The target is a SnoaL-like domain-containing protein from Erythrobacteraceae.

Target sequence: MSFDPEKTALAYLECVRALDTKAMLGYFAEGAKIWLPGQGWMEPSQLAALLDGARSLLVDGIRFTHQGTLIDGNNVVVMTACDSPLIRGGSYVNDFCFVFTFDEDGKIARMREYTDSGPAVAAFHS

Starting binder sequence: MITKEELDRLFFRIQILRRAVEDAKAEGPESGFTPKQTERLSDLADFLQAEYQRLLAEYKRAQ

Predicted complex (target, then binder):
């Protein structure tokens, strides 16, 4: 059985947009690791907790705009931007490069999120 | 004609891709990338760098 790596990666990001952290966790393989700037390596449940904590600060989750994808075997690079309205006013604006490594069952075995942590700190620590 | 904002965004993406290449090299097999996959990602970054330089020169001439 095959899967569509790009479609799967984009569906994962839609869970992040919707802050549907239970559905989001379903994309990860057992033992998967996530890397975030400033945080380092973590378990998917720790990412879910971070997103759950941000829920009350966002009007409509993290609104990604897809800007490009590179697929190389089991590795997928997805480039996005966001402009995500904040409850307090203004927006969380950033650019992202997500690097996904999928296993043969189509689950995320590893993910790295490359982004500018400055805007994230400003949006979520003020 | 490309805008300053589009140029800056392209530059940022190049820097991110180069960081991903550096991380893959540093982690070796645990990165999830084979050496050939890391090389192809590096080639993409090099290609985008060349495109950026060309577009930057074009932008400067239009100023």

Every structure and binding outcome described here is a computational prediction, not a measurement.

## Candidate 1: I2V+R13K+I16V

I2V+R13K+I16V is predicted to make the binder hold the target much more tightly. In the first helix, R13 hydrogen-bonds to target Q67, whereas K13 lies against target M79. V16 keeps isoleucine's contacts with target C97 and Y114, and position 2 has no persistent contact either way. No single mutation can be credited, and all three pass into the working design, the best binder so far.

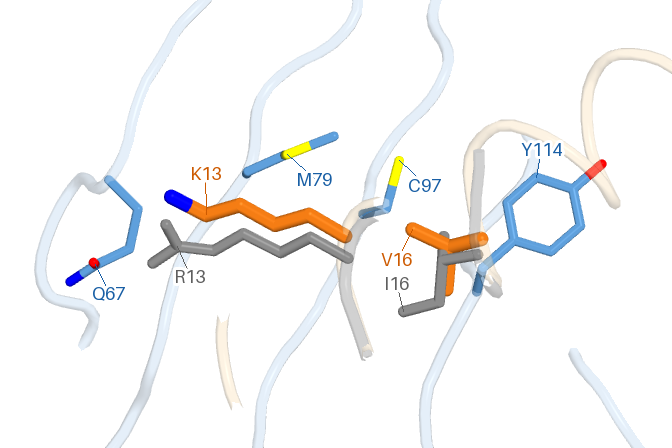
I16V and R13K near target Q67, M79, C97 and Y114, with old side chains gray, new ones orange and target residues blue. Only one of the repeated predictions is pictured each time, with dashes for its possible hydrogen bonds; the text follows the consensus of the predictions, so the two can differ.

## Candidate 2: K13Y+E22N+R40D

Compared with the working design, K13Y+E22N+R40D is predicted to reduce affinity sharply, leaving no reliable binding mode. R40D replaces a salt bridge to target D72 with a potentially repulsive like charge. K13Y puts a bulky ring near target M79, while E22 has no lasting contact to lose.

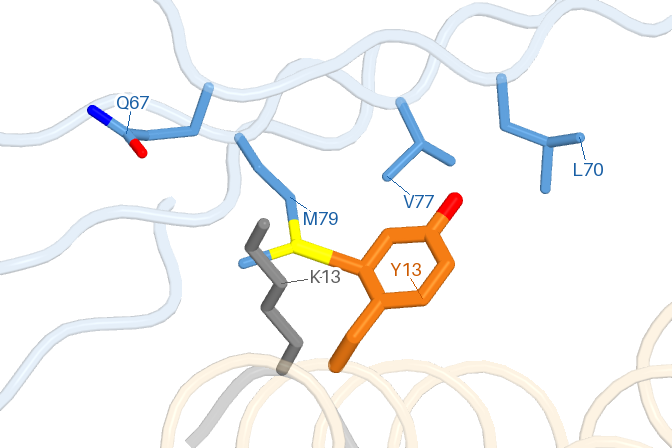
K13Y with target Q67, L70, V77 and M79.

## Candidate 3: D23E

Computationally, the binder carrying D23E fares far worse and cannot be placed with confidence. D23 forms a salt bridge with target R112 and a hydrogen bond with target Y114. Glutamate preserves the charge but adds a methylene, suggesting that these interactions depend on precise reach.

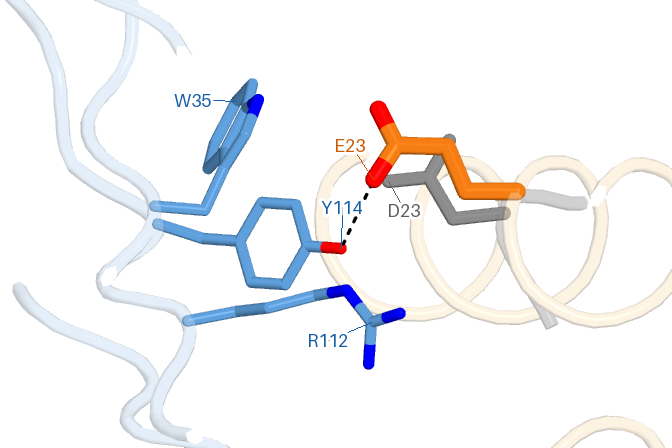
D23E with target W35, R112 and Y114.

## Candidate 4: L41V

With L41V, binding is expected to increase greatly. Both side chains at this second-helix position only graze target L70, but the binder shifts. K13 leaves target M79 to hydrogen-bond with Q67 and rest on D95, R9 gains contact with target V93, and F12 loses target D95 and F96. The smaller valine may let the helices settle differently. L41V joins the working design.

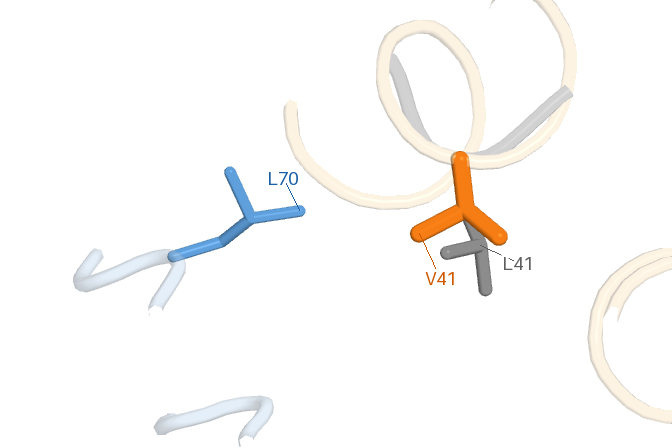
L41V beside target L70, with the old binder superposed on the new pose.

## Candidate 5: L17H+D23L+R40M

L17H+D23L+R40M severely hurts predicted binding, and no dependable pose emerges. Histidine brings polarity to where L17 meets target M79 and C97, and leucine cannot reproduce the polar bonds of D23 to target R112 and Y114. R40, by now resting on target L70, also loses its charge. Any of these could contribute.

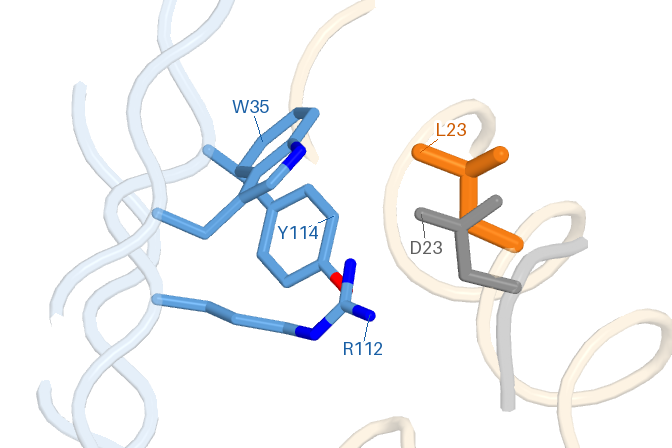
D23L with target W35, R112 and Y114.

## Candidate 6: D23Y

For D23Y, the prediction is much weaker binding, without a credible pose. Tyrosine can hydrogen-bond, but it is large and has no charge to offer target R112. Together with D23E, this suggests that the site needs both the charge and the compactness of aspartate.

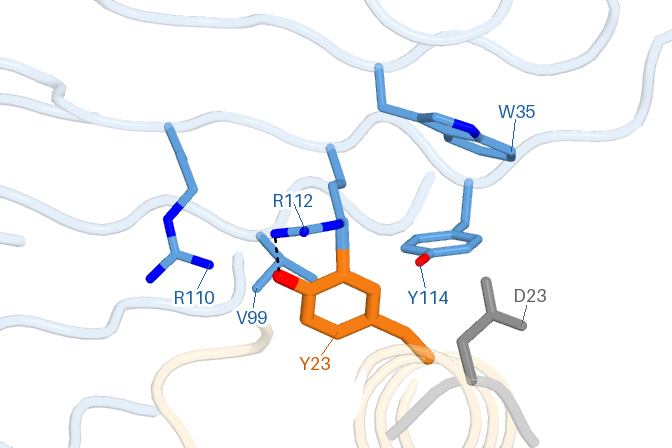
D23Y with target V99, R110, R112 and Y114.

## Candidate 7: E27D

E27D leaves the binder's modelled hold on the target about as before. The shorter acid retains the salt bridge to target R112, while the backbone hydrogen bond of binder E30 moves from target R112 to R110. Position 27 thus appears more tolerant of length than position 23. The working design keeps E27.

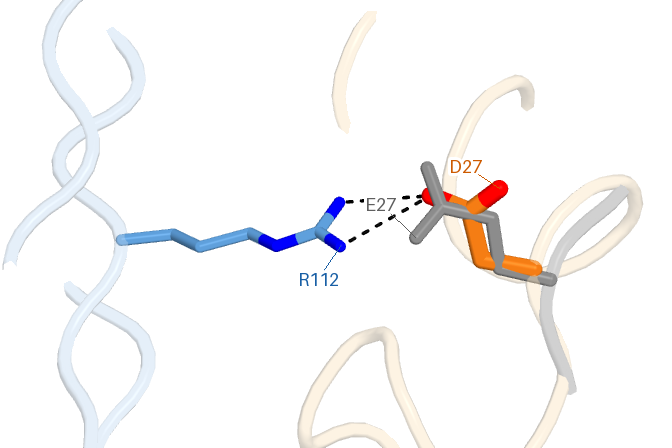
E27D beside target R112.

## Candidate 8: K13M

Relative to the working design, K13M is predicted to lower affinity greatly, with no trustworthy placement. Methionine resembles lysine in shape but lacks the amino group that hydrogen-bonds to target Q67. A positive charge probably also suits the neighboring target D95.

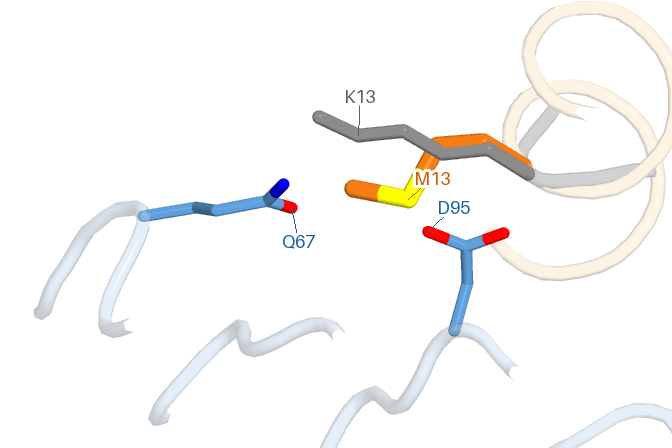
K13M overlaid on the earlier pose, with target Q67 and D95.

## Candidate 9: R9E+V16L+L17W

In the computed complex, R9E+V16L+L17W binds far less favorably. E9 gives up arginine's salt bridge to target D95 and its contact with V93, although K13 now pairs with D95. L16 stays against target F96, Y114 and T115, while W17 keeps target C97 and trades M79 for L70 and V77. Binder Q37 and L44 lose contact with target V77 and M79, respectively. Charge reversal and crowding are both plausible causes.

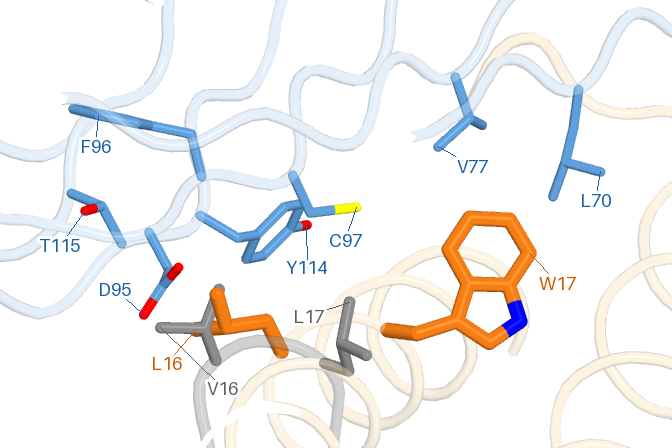
V16L and L17W with target L70, V77, F96, C97, Y114 and T115.

## Candidate 10: V41I

Once V41I is introduced, binding is expected to fall steeply, and the pose becomes uncertain. V41 scarcely reaches target L70, so direct contacts do not explain the result. Since leucine is also inferior here, even one extra carbon may disturb the seating of the helices.

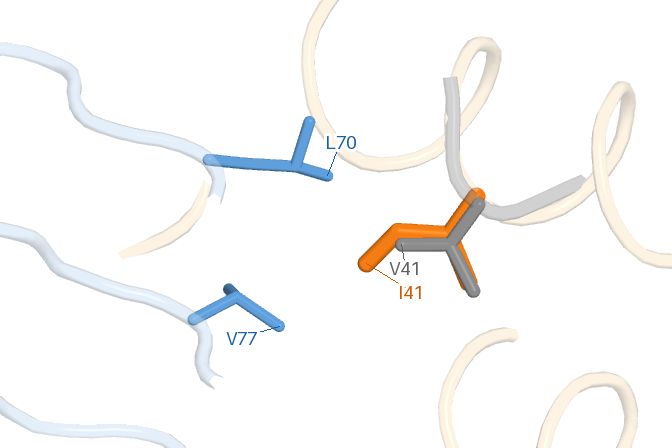
V41I overlaid on the earlier pose, with target L70 and V77.

## Candidate 11: E30R+F33K+R40P

E30R+F33K+R40P greatly impairs predicted binding. In the loop, R30 loses the backbone hydrogen bond to target R112, and K33 merely brushes target T101, whereas F33 covers the hydrophobic V77 and V99. P40 loses target L70 and may distort the second helix. The binder shifts, breaking the bonds from R9 to target D95 and from K13 to target Q67.

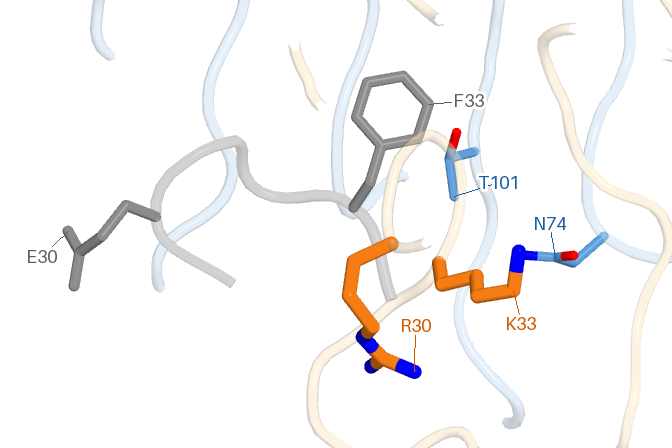
F33K and E30R with target N74 and T101, the old binder superposed on the new pose.

## Candidate 12: V16E+A20E+V41I

The computed verdict on V16E+A20E+V41I is far worse, with no well-defined complex. V16 and A20 both rest on target Y114, and V16 also meets F96, T115 and D116, so glutamates would probably bury charge against a partly aromatic surface. However, V41I is damaging alone, which leaves their own cost unknown.

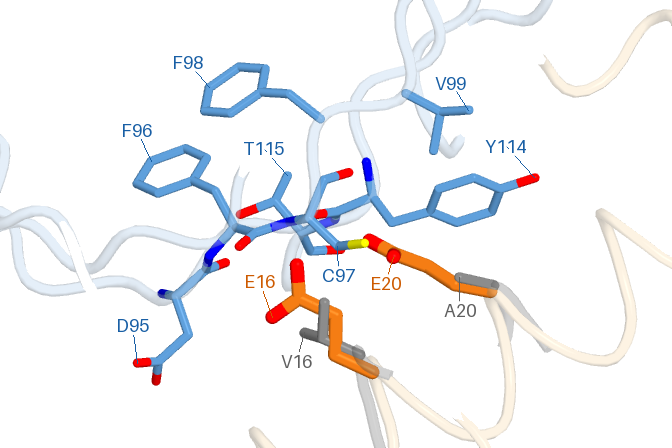
V16E and A20E overlaid on the earlier pose, with target F96, C97, Y114 and T115.

## Candidate 13: F12N

F12N is predicted to make the binder grip the target more tightly. F12 makes only glancing contact with target D116, whereas N12 hydrogen-bonds to target D95. R9 gains contact with target N94 and V16 with target D95, while R19 loses its packing on target Y114. A small amide seems to suit this acidic patch better than an underused ring. F12N enters the working design.

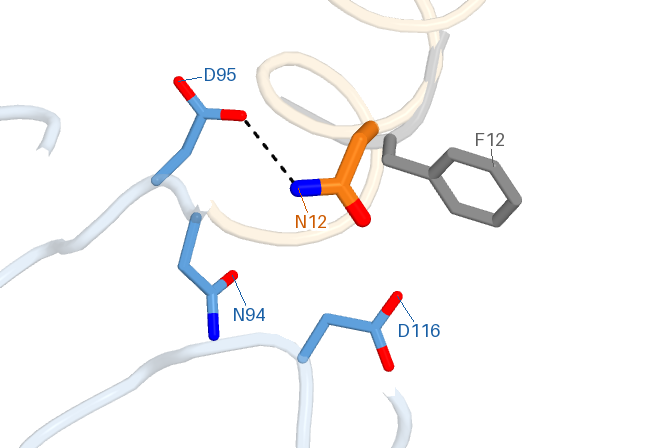
F12N with target N94, D95 and D116.

## Candidate 14: A20D+E30I+L44M

Against the working design, A20D+E30I+L44M is predicted to cut affinity substantially and yields no reliable pose. A20D introduces charge where alanine meets target Y114, a plausible liability. E30I may disturb the loop backbone that bonds to target R110 and R112, and L44M reshapes a hydrophobic contact with target M79.

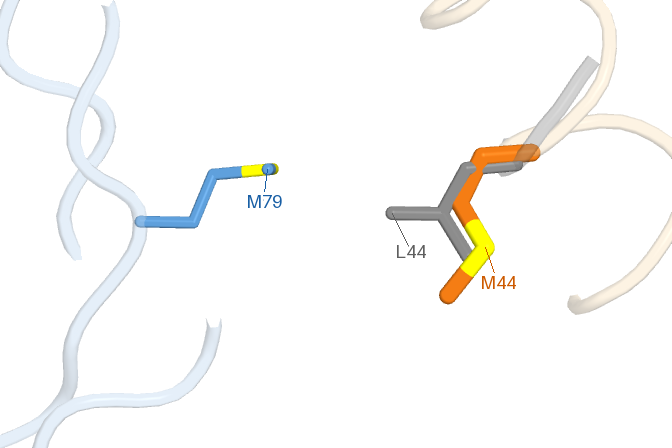
L44M overlaid on the earlier pose, beside target M79.

## Candidate 15: K13A+G32S+V41L

Computationally, K13A+G32S+V41L compares very poorly, finding no convincing position on the target. Alanine cannot supply the hydrogen bond from K13 to target Q67, and V41L undoes a favorable mutation. G32 lightly touches target N75, V99 and T101, where serine might crowd or stiffen the loop.

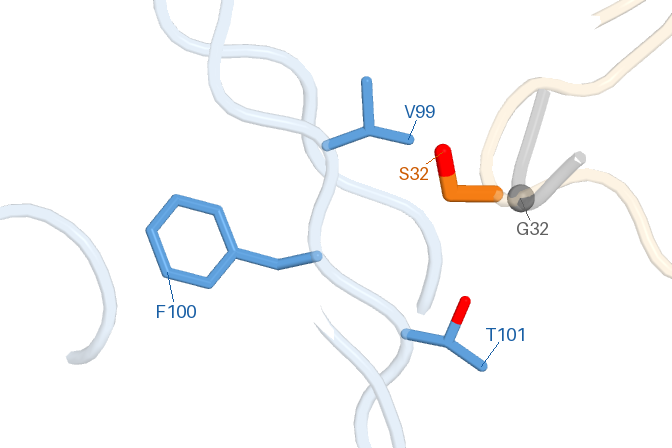
G32S overlaid on the earlier pose, with target V99, F100 and T101.

## Candidate 16: R9M+E27R+T34I

With R9M+E27R+T34I, binding is expected to drop markedly, and the pose is unresolved. Each mutation removes a polar partner for the target: R9 bonds to D95 and the N94 backbone, E27 pairs with R112, and T34 hydrogen-bonds to D72. R27 may additionally repel target R112. Their separate costs are unknown.

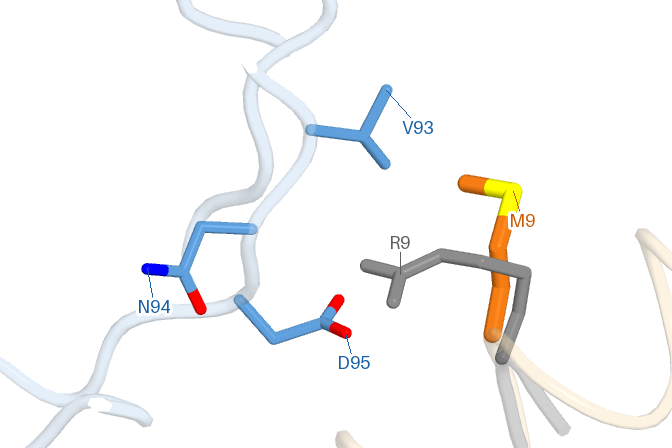
R9M with target V93, N94 and D95.

## Candidate 17: R19D+E30A+Q37W

R19D+E30A+Q37W is very damaging to predicted binding, leaving no secure placement. Q37 hydrogen-bonds to the target backbone at L70 and N75, an arrangement that bulky tryptophan is unlikely to reproduce. R19 is peripheral, though an acid there could repel target D116. E30 binds through its backbone, so the effect of alanine is unclear.

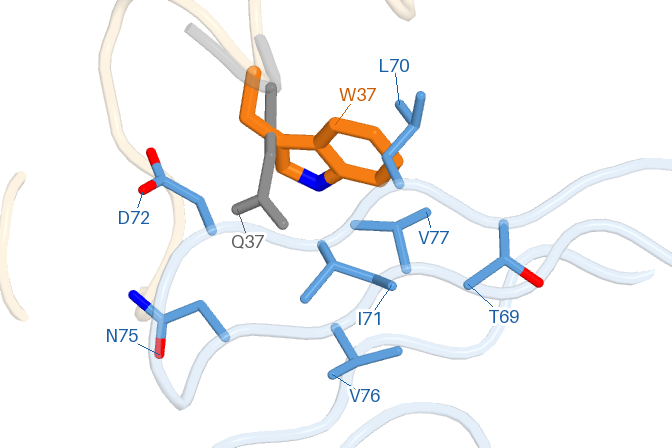
Q37W overlaid on the earlier pose, with target L70, D72, N75 and V77.

## Candidate 18: D23P+F33L+Q37R

For D23P+F33L+Q37R, the modelled outcome is again far worse, with the pose in doubt. Proline removes the carboxylate that engages target R112 and Y114 and may kink the first helix. Leucine offers target V77 and V99 less surface than F33, and arginine may be too long for the backbone bonds made by Q37.

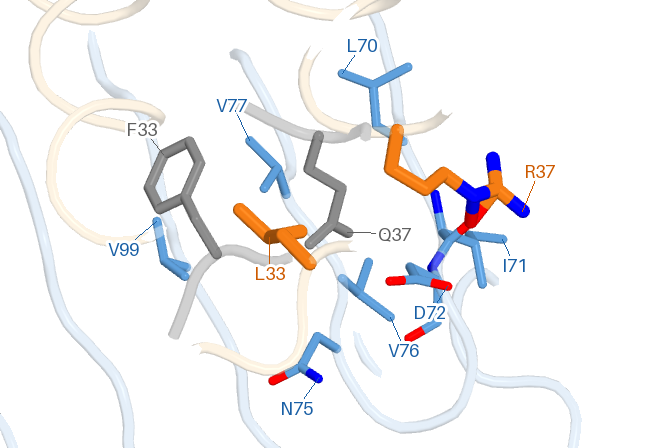
Q37R and F33L with target L70, D72, N75, V77 and V99.

## Candidate 19: N12H+V16A+K36A

N12H+V16A+K36A is predicted to loosen the binder's hold considerably. H12 retains the hydrogen bond to target D95, and A36 loses only a marginal contact with target D72. A16, however, meets just target C97, whereas V16 spans D95, F96, Y114 and T115. The binder shifts, and R9 leaves target V93 and N94. Underpacking at position 16 is a plausible, though unisolated, cause.

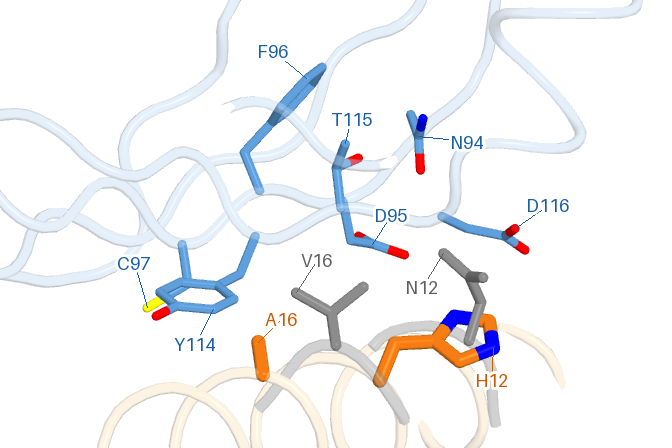
V16A and N12H with target D95, F96, C97, Y114 and T115.

## What the target wants from a binder

The best design is candidate 13, which carries I2V+F12N+R13K+I16V+L41V. It has a confidently modelled interface and is predicted to bind far better than the starting binder.

Final binder sequence: MVTKEELDRLFNKIQVLRRAVEDAKAEGPESGFTPKQTERVSDLADFLQAEYQRLLAEYKRAQ

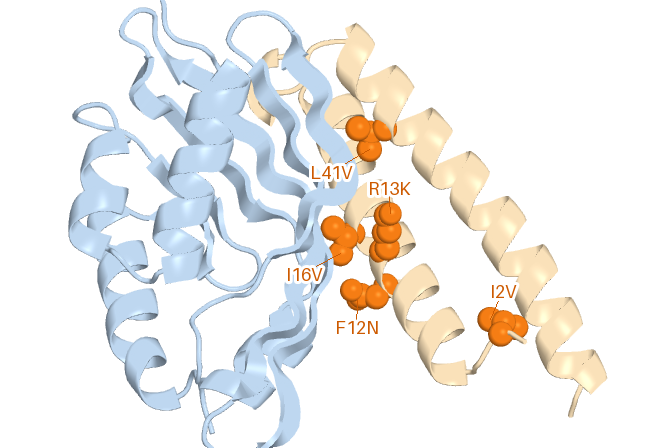
The final complex, with the target pale blue, the binder pale orange and side chains that differ from the start shown as orange spheres.

The predictions favor a modestly sized hydrophobic center flanked by well-placed polar groups. Near target Q67 and D95, they favor positive residues at binder positions 9 and 13 and a small hydrogen-bonding residue at 12. Target R112 and Y114 call for aspartate specifically at 23, while either acid serves at 27. Binder T34 and Q37 supply hydrogen bonds along the target stretch from L70 to N75.

In the center, V16 and A20 rest on target Y114, L17 and L44 on target M79, and F33 on target V77 and V99. These preferences are less certain, because those positions change only alongside others. Valine is clearly favored at 41, despite its minimal contact.

The predictions argue against lengthening residue 23 or 41 and against removing the charge at 13. More tentatively, they disfavor charge in the hydrophobic center, like charges facing target D95 or R112, larger residues at 37, and proline in either helix.